The target is a DUF3240 family protein from Thiomicrorhabdus: MSLPQACVLRLSFKSELYDEMTDALLGFPHRRLSFWGTGIQMHHEQLQAITEQVSGYQRQSVIEVKTDLQEAEVLYRHLYEAVSGFDTCLIPILQPEWLMQKDLQ

The starting antibody Fv, numbered sequentially along each chain, is: VH: EVQLQQSGAELVRPGASVKLSCKASGYTSTIKLMHWVKQTPVHGLEWIGAIYLKSGYAVYNQKFKGKATLTADISSTTAYMELRSLTSEDSAVYFCISREAGKGIYYWGQGTTLTVSS VL: DIVMTQSPSSLAVSAGEKVTLSCKSSQSLVRDPFGRNRLAWYQQKPGLSPTLLIYWASNRHSGVPDRFTGSGSGTDFTLTITSVQAEDLAVYYCKQSFIPHTFGGGTKLEIK

In silico complex, binder last:
């Protein structure tokens, strides 16, 4: 089974880096990207700040970028050099025939 | 703390080119993107573009495409801006600015005055 | 491009008066899901580089006097100076920091 060309590049990072991430995405050399973001609470045991140690989570942000397999590698390399400290995964977009049919009745 | 040191004032003739520089010092390990800004009495402050110091990729304001070329030297943490085909419209003070990663604070260079005169 | 509109373009006041400067953006400047705005205020005294007063719309930069207050969110922002002093003679600029960065036209503050 081949992977679909369309995908979402998910970026998660400490919220203090939001400006750096959006700068890098807005500055992407090859085209204007479509992306969206949200805040999340990341729970784990190795929290550093007192407020995080009391609450049990770290403030993080997630940005997702609509892209394709070939572009995703180029985009990742750009982001890796532009932003310090983010996690990522690549989420394939499946569009089966029943979902792509505009006149499905 | 980061300091941005710009090259000195320039007096040049129309039609020539000039290359301005901006060197970062201090805690430069977090400086990844250097911006350039033009200031004139008529148009105020205008963003020219920015360059990623490591990759050398530059992003430009549409208005300055063809006028400005940004380059960088990561080993010295220095950004350059070349302005070509100079006219009196290019007479301005030019600033470089940069931000520490994870901070909302931008550092400004002292500015470089460019005078284009016959 | 996000258009930044400042008003008034200039004003003159007596020392000790309160002034309010307006900055409006053509699009929302909320930068993250937690509501921070990519809006800064700068002071430029004659012959000098701009210096930062306020970042993220309302955060006073270290060393900036308490009389300077930034407020607003989204598209409407205000810089307030509660007791203007002679040293506050300057042009004040707002800037949004989404690429491409854009500046307001500035407000010139004069002290009578």
């Amino acid at each position: 089974m081949s992977l679909p060309q369309a995908c979402v590049l998910r970026l998660s990072f400490k919220s203090e880096l939001y400006d750096e991430m959006t700068d890098a995405l807005l500055g992407f050399p090859h085209r204007r990207l479509s992306f969206w973001g949200t805040g999340i609470q990341m729970h784990h045991e190795q929290l550093q700040a007192i407020t995080e140690q009391v609450s049990g989570y770290q403030r993080q942000s997630v940005i997702e970028v609509k892209t394709d397999l070939q572009e995703a590698e180029v985009l990742y390399r750009h982001l890796y050099e532009a932003v310090s400290g983010f996690d990522t995964c690549l989420i394939p977009i499946l569009q089966p025939e029943w979902l792509m049919q505009k006149d499905l009745q | 703390e980061v300091q941005l040191q710009q090259s000195g004032a320039e007096l040049v003739r129309p039609g020539a080119s000039v290359k301005l520089s901006c060197k970062a010092s201090g805690y430069t390990s977090t400086i990844k993107l250097m911006h350039w800004v033009k200031q004139t009495p008529v148009h105020g402050l205008e963003w020219i573009g920015a360059i990623y110091l490591k990759s050398g990729y530059a992003v430009y304001n549409q208005k300055f495409k063809g006028k400005a070329t940004l380059t960088a030297d990561i080993s010295s943490t220095t950004a350059y801006m070349e302005l070509r085909s100079l006219t009196s419209e290019d007479s301005a003070v030019y600033f470089c600015i940069s931000r520490e990663a994870g901070k909302g604070i931008y550092y400004w260079g002292q500015g470089t005055t460019l005078t284009v005169s016959s | 491009d996000i258009v930044m509109t400042q008003s008034p373009s200039s004003l003159a006041v007596s020392a000790g008066e309160k002034v309010t400067l307006s900055c409006k953006s053509s699009q929302s400047l909320v930068r993250d899901p937690f509501g921070r705005n990519r809006l800064a205020w700068y002071q430029q005294k004659p012959g000098l580089s701009p210096t930062l007063l306020i970042y993220w719309a309302s955060n006073r930069h270290s060393g900036v006097p308490d009389r300077f207050t930034g407020s607003g969110s989204g598209t409407d922002f205000t810089l307030t100076i509660t007791s203007v002093q002679a040293e506050d003679l300057a042009v004040y600029y707002c800037k949004q920091s989404f690429i491409p960065h854009t500046f307001g036209g500035g407000t010139k503050l004069e002290i009578k």

Every structure here, like every gain, loss or tie, is a computational estimate rather than a measurement.

The first variant is light R31Q + F34E. Light R31 lies against target Y18 and forms a salt bridge with D19, while light F34 rests on target G39 and R59. Predicted affinity decreases, so the starting design remains the template. The variant has no reliable pose to inspect. Removing a positive charge and adding a negative one near acidic target residues may hurt, but the mutations cannot be judged separately.

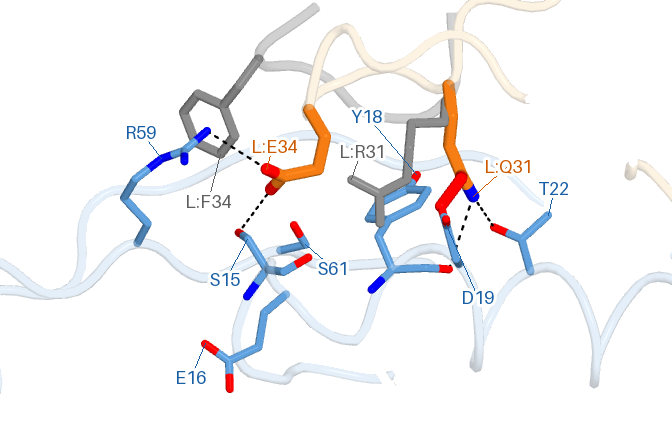
Light R31Q + F34E near target Y18, D19 and R59, with old side chains gray, new ones orange and target residues blue. Dashes in these pictures mark polar contacts in a single prediction; the description keeps to bonds found in a majority of the models.

Next comes heavy S55G + light F34L. The serine grazes target E81, and the phenylalanine touches target G39 and R59. The score is essentially unchanged, and the template stays. Heavy G55 makes no lasting contact, light L34 meets target S15, and heavy Y52 loses its hydrogen bond to the target D23 backbone. Neither original side chain seems essential.

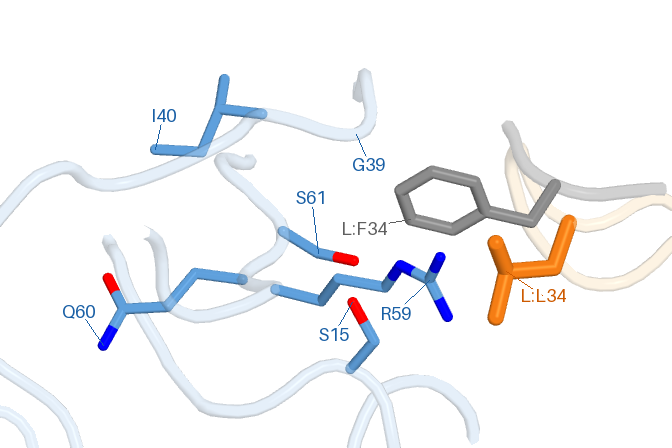
Light F34L beside target S15, G39 and R59.

Heavy Y52L + Y57D replaces two CDR-H2 tyrosines. Heavy Y52 hydrogen-bonds to the backbone of target D23 and A24 and leans on H78 and A82, while heavy Y57 touches target P29. This variant is predicted to bind more weakly and is dropped. Its placement is uncertain, so lost aromatic packing and the added negative charge are only candidate explanations.

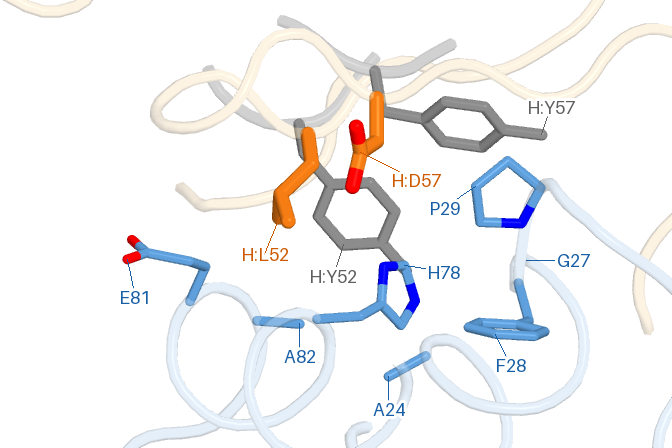
Heavy Y52L + Y57D with target A24, P29, H78 and A82.

In heavy K32P + light R31Y, the outgoing lysine contacts target A82 and hydrogen-bonds to S84, and the arginine engages target Y18 and D19. The pair is inferior to the template by the score, and no dependable pose emerges. Proline cannot donate lysine's hydrogen bond and may distort CDR-H1, though the light mutation could also contribute.

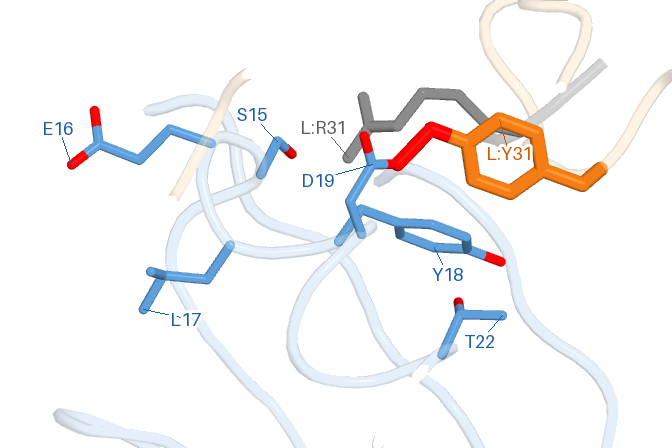
Light R31Y near target Y18, D19 and T22.

Heavy G102P alters a CDR-H3 glycine whose backbone hydrogen-bonds to target E20. Predicted affinity decreases, leaving the template in place. The new contacts cannot be resolved, but proline lacks an amide hydrogen and restricts backbone angles, either of which could disrupt that bond.

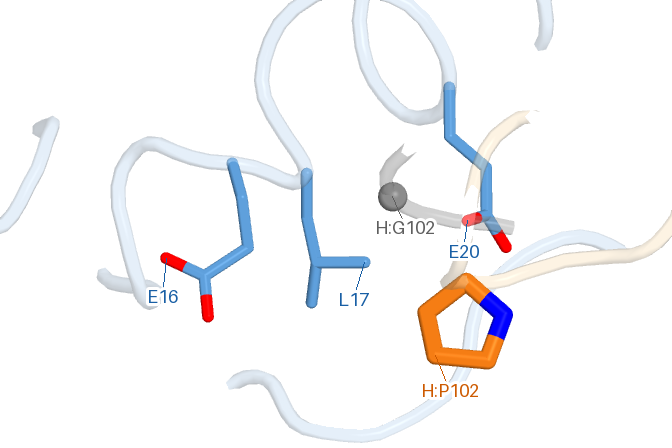
Heavy G102P alongside target E16, L17 and E20.

Heavy Y52W + Y57R returns to the tyrosines, the first touching target D23, A24, H78 and A82, the second target P29. The variant is predicted to bind more tightly and becomes the template. Heavy W52 gives up the backbone hydrogen bonds but spreads over target D23, A24, G27, H78 and A82, while heavy R57 lies against target H78. Light F34 loses target G39, and light R36 loses its bond to the target S15 backbone. A broad indole spanning two target helices plausibly outweighs these losses, although the arginine may share the credit.

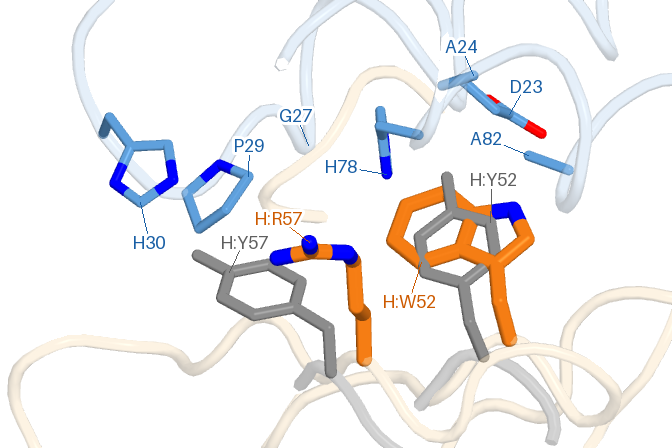
Heavy Y52W + Y57R among target D23, A24, G27, P29, H78 and A82.

On this template, heavy K54H + R99L replaces a lysine resting on target E81 and an arginine salt-bridged to target E20 and D23. The result is inferior by the score and is set aside. Heavy H54 touches target E81 and A82, and heavy L99 touches target E20 without pairing with its charge. Heavy R57 and light F34 gain contacts, while heavy L33, S55 and A101 lose theirs. The missing salt bridges are a likely cause, though not an isolated one.

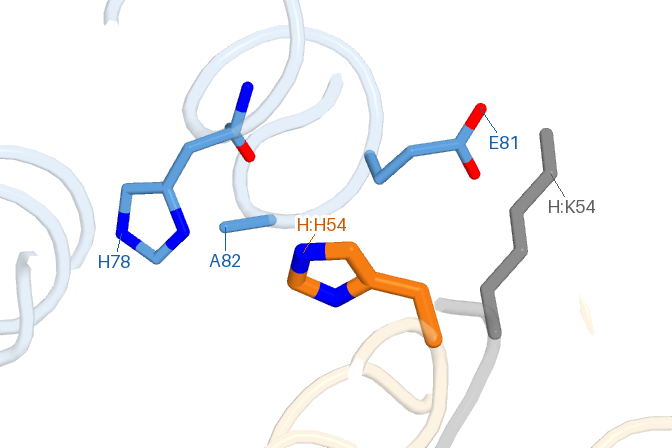
Heavy K54H next to target H78, E81 and A82.

Heavy Y106D + light R31Y changes residues that, in the current template, only brush target D23 and Y18, respectively. Predicted affinity decreases, and neither mutation is kept. Light Y31 settles against target Y18 and T22, while heavy D106 holds no stable contact. Light R36 and W56 gain hydrogen bonds, but heavy L33, S55 and A101 again disengage. An aspartate near target D23 may be repelled, though light R31Y has now appeared in two inferior pairs.

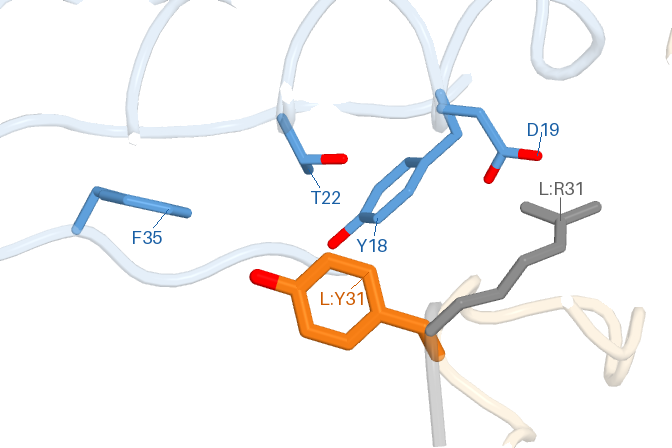
Light R31Y with target Y18, D19, T22 and F35.

Light R31H alone replaces the same arginine at the edge of target Y18. Predicted affinity holds about level, so the template is retained. The histidine contacts target Y18 and hydrogen-bonds to D19. Heavy R57 and light F34 and R36 also gain contacts, while light F98 leaves target L26. A busier interface does not necessarily score better.

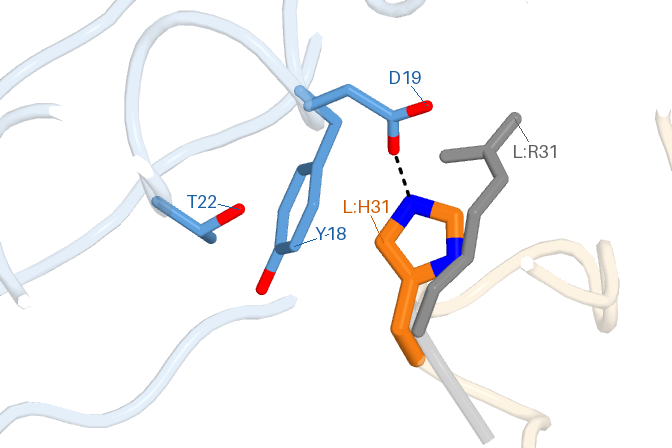
Light R31H beside target Y18, D19 and T22.

Heavy W52L swaps out the tryptophan covering target D23, A24, G27, H78 and A82. The variant is predicted to bind far more weakly and is discarded. It cannot be placed reliably, but this single mutation shows that the position matters. Leucine is probably too small to bridge the helices as the flat indole does.

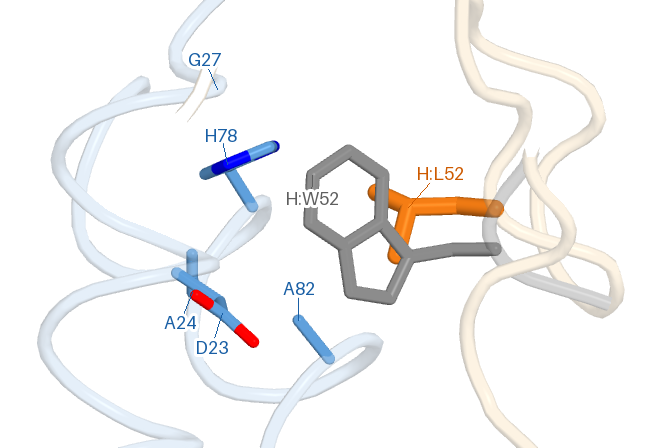
Heavy W52L facing target D23, A24, G27, H78 and A82.

With heavy K32N + light I99L, the residues replaced are a lysine hydrogen-bonded to target S84 and an isoleucine against target D23. Predicted affinity increases, making this the template. Heavy N32 hydrogen-bonds to the backbone of target E81 and A82, and light L99 keeps the contact with target D23. Heavy R57 adds packing against target P29 and a hydrogen bond to H78. The short amide may suit the exposed backbone at the helix end, but the leucine's share is unknown.

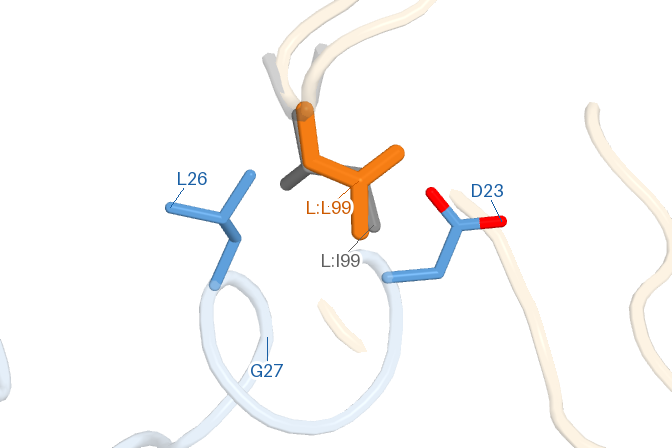
Light I99L near target D23, L26 and G27.

Light D32L + R38F changes an aspartate touching target Y18 and an arginine salt-bridged to target D19 and D23. By the score it is far inferior, and the template stands. No trustworthy pose is available. Placing a phenyl ring where the target's carboxylates had a positive partner is probably costly, although the leucine may also hurt.

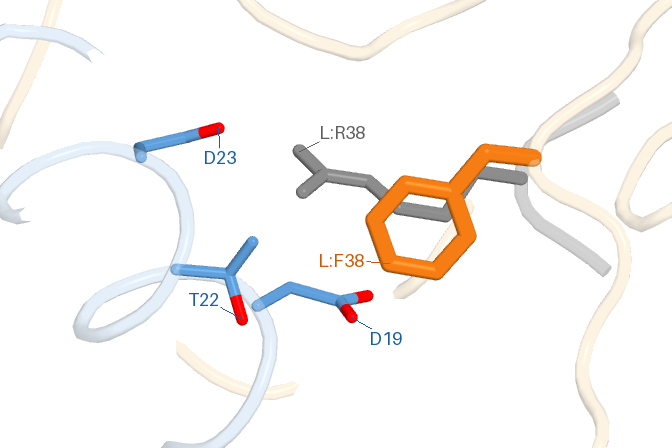
Light R38F with target D19, T22 and D23.

Light D32N turns that same aspartate, beside target Y18, into its neutral amide. It is superior by the score and becomes the template. Light N32 still touches target Y18, and light R36 now forms a salt bridge with target D19. Removing a negative charge may free this arginine to engage the target, or ease repulsion from the acidic patch.

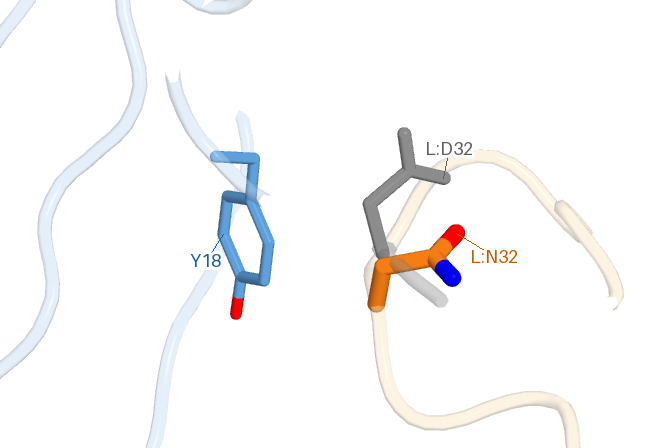
Light D32N against target Y18.

Heavy S29F enlarges a CDR-H1 residue that has no persistent target contact. Predicted affinity decreases sharply, so the serine stays. The bound arrangement is uncertain, and an indirect effect, such as the ring disturbing the loop, is one possibility.

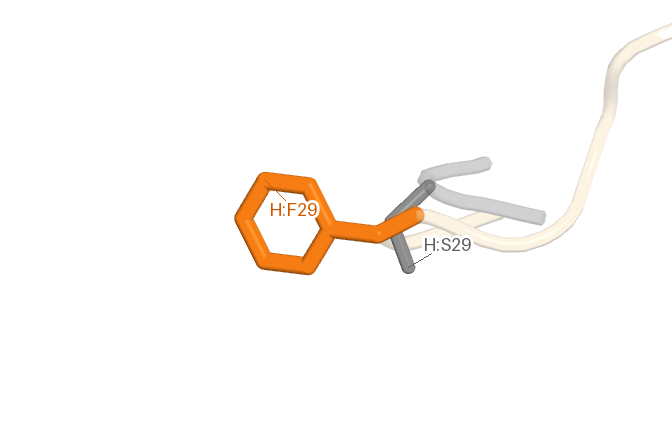
Heavy S29F laid onto the earlier design's pose, with no target residue close enough to draw.

Heavy S29F + T30N pairs that mutation with a change to the neighboring threonine, which also lacks a steady target contact. This variant is predicted to bind much more weakly than the template and is rejected. Neither new residue engages the target. Heavy N32 loses its bond to the target E81 backbone and light P33 leaves target Y18 and T38, while light F34 picks up target T38 and G39. Both variants containing heavy F29 fare badly, suggesting that bulk here reshapes the loop and shifts the Fv.

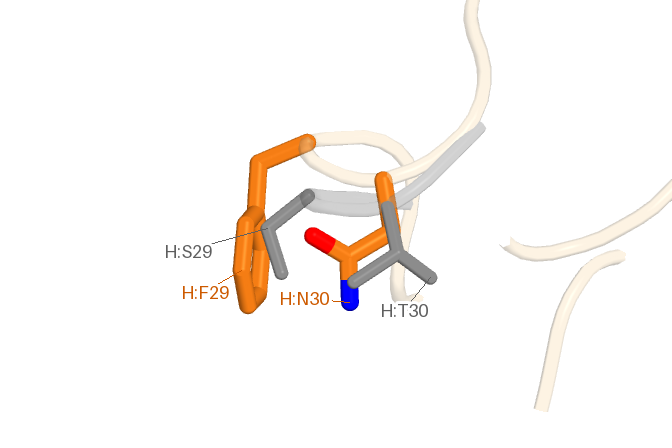
Heavy S29F + T30N, with no target residue near enough to show.

The best design overall carries heavy K32N + Y52W + Y57R and light D32N + I99L. It is far superior to the start by the score, and its interface is predicted with moderate confidence. Its sequence is: VH: EVQLQQSGAELVRPGASVKLSCKASGYTSTINLMHWVKQTPVHGLEWIGAIWLKSGRAVYNQKFKGKATLTADISSTTAYMELRSLTSEDSAVYFCISREAGKGIYYWGQGTTLTVSS VL: DIVMTQSPSSLAVSAGEKVTLSCKSSQSLVRNPFGRNRLAWYQQKPGLSPTLLIYWASNRHSGVPDRFTGSGSGTDFTLTITSVQAEDLAVYYCKQSFLPHTFGGGTKLEIK

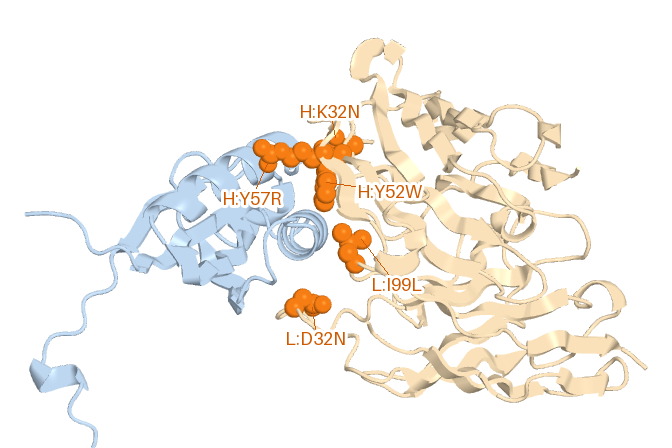
The final complex, with the target pale blue, the binder pale orange and side chains that differ from the start as orange spheres.

Against this target, the predictions favor a large aromatic at heavy 52, spanning the target helices that carry A24 and H78. They also favor positive partners for the target's acidic D19, E20 and D23, supplied by heavy R99 and light R36 and R38, with glycine at heavy 102 offering a backbone hydrogen bond. At light 32, asparagine is preferred to aspartate. Light P33 and F34 cover target Y18, and light F98 covers target T22 and L26. Heavy N32, heavy R57 and light L99 also belong to the favored set, though each arrives with another mutation.

The predictions disfavor leucine at heavy 52, proline at heavy 102 and phenylalanine at heavy 29. Less directly, the paired mutations argue against removing the salt-bridging arginines at heavy 99 and light 38, or adding acidic side chains near the target's own.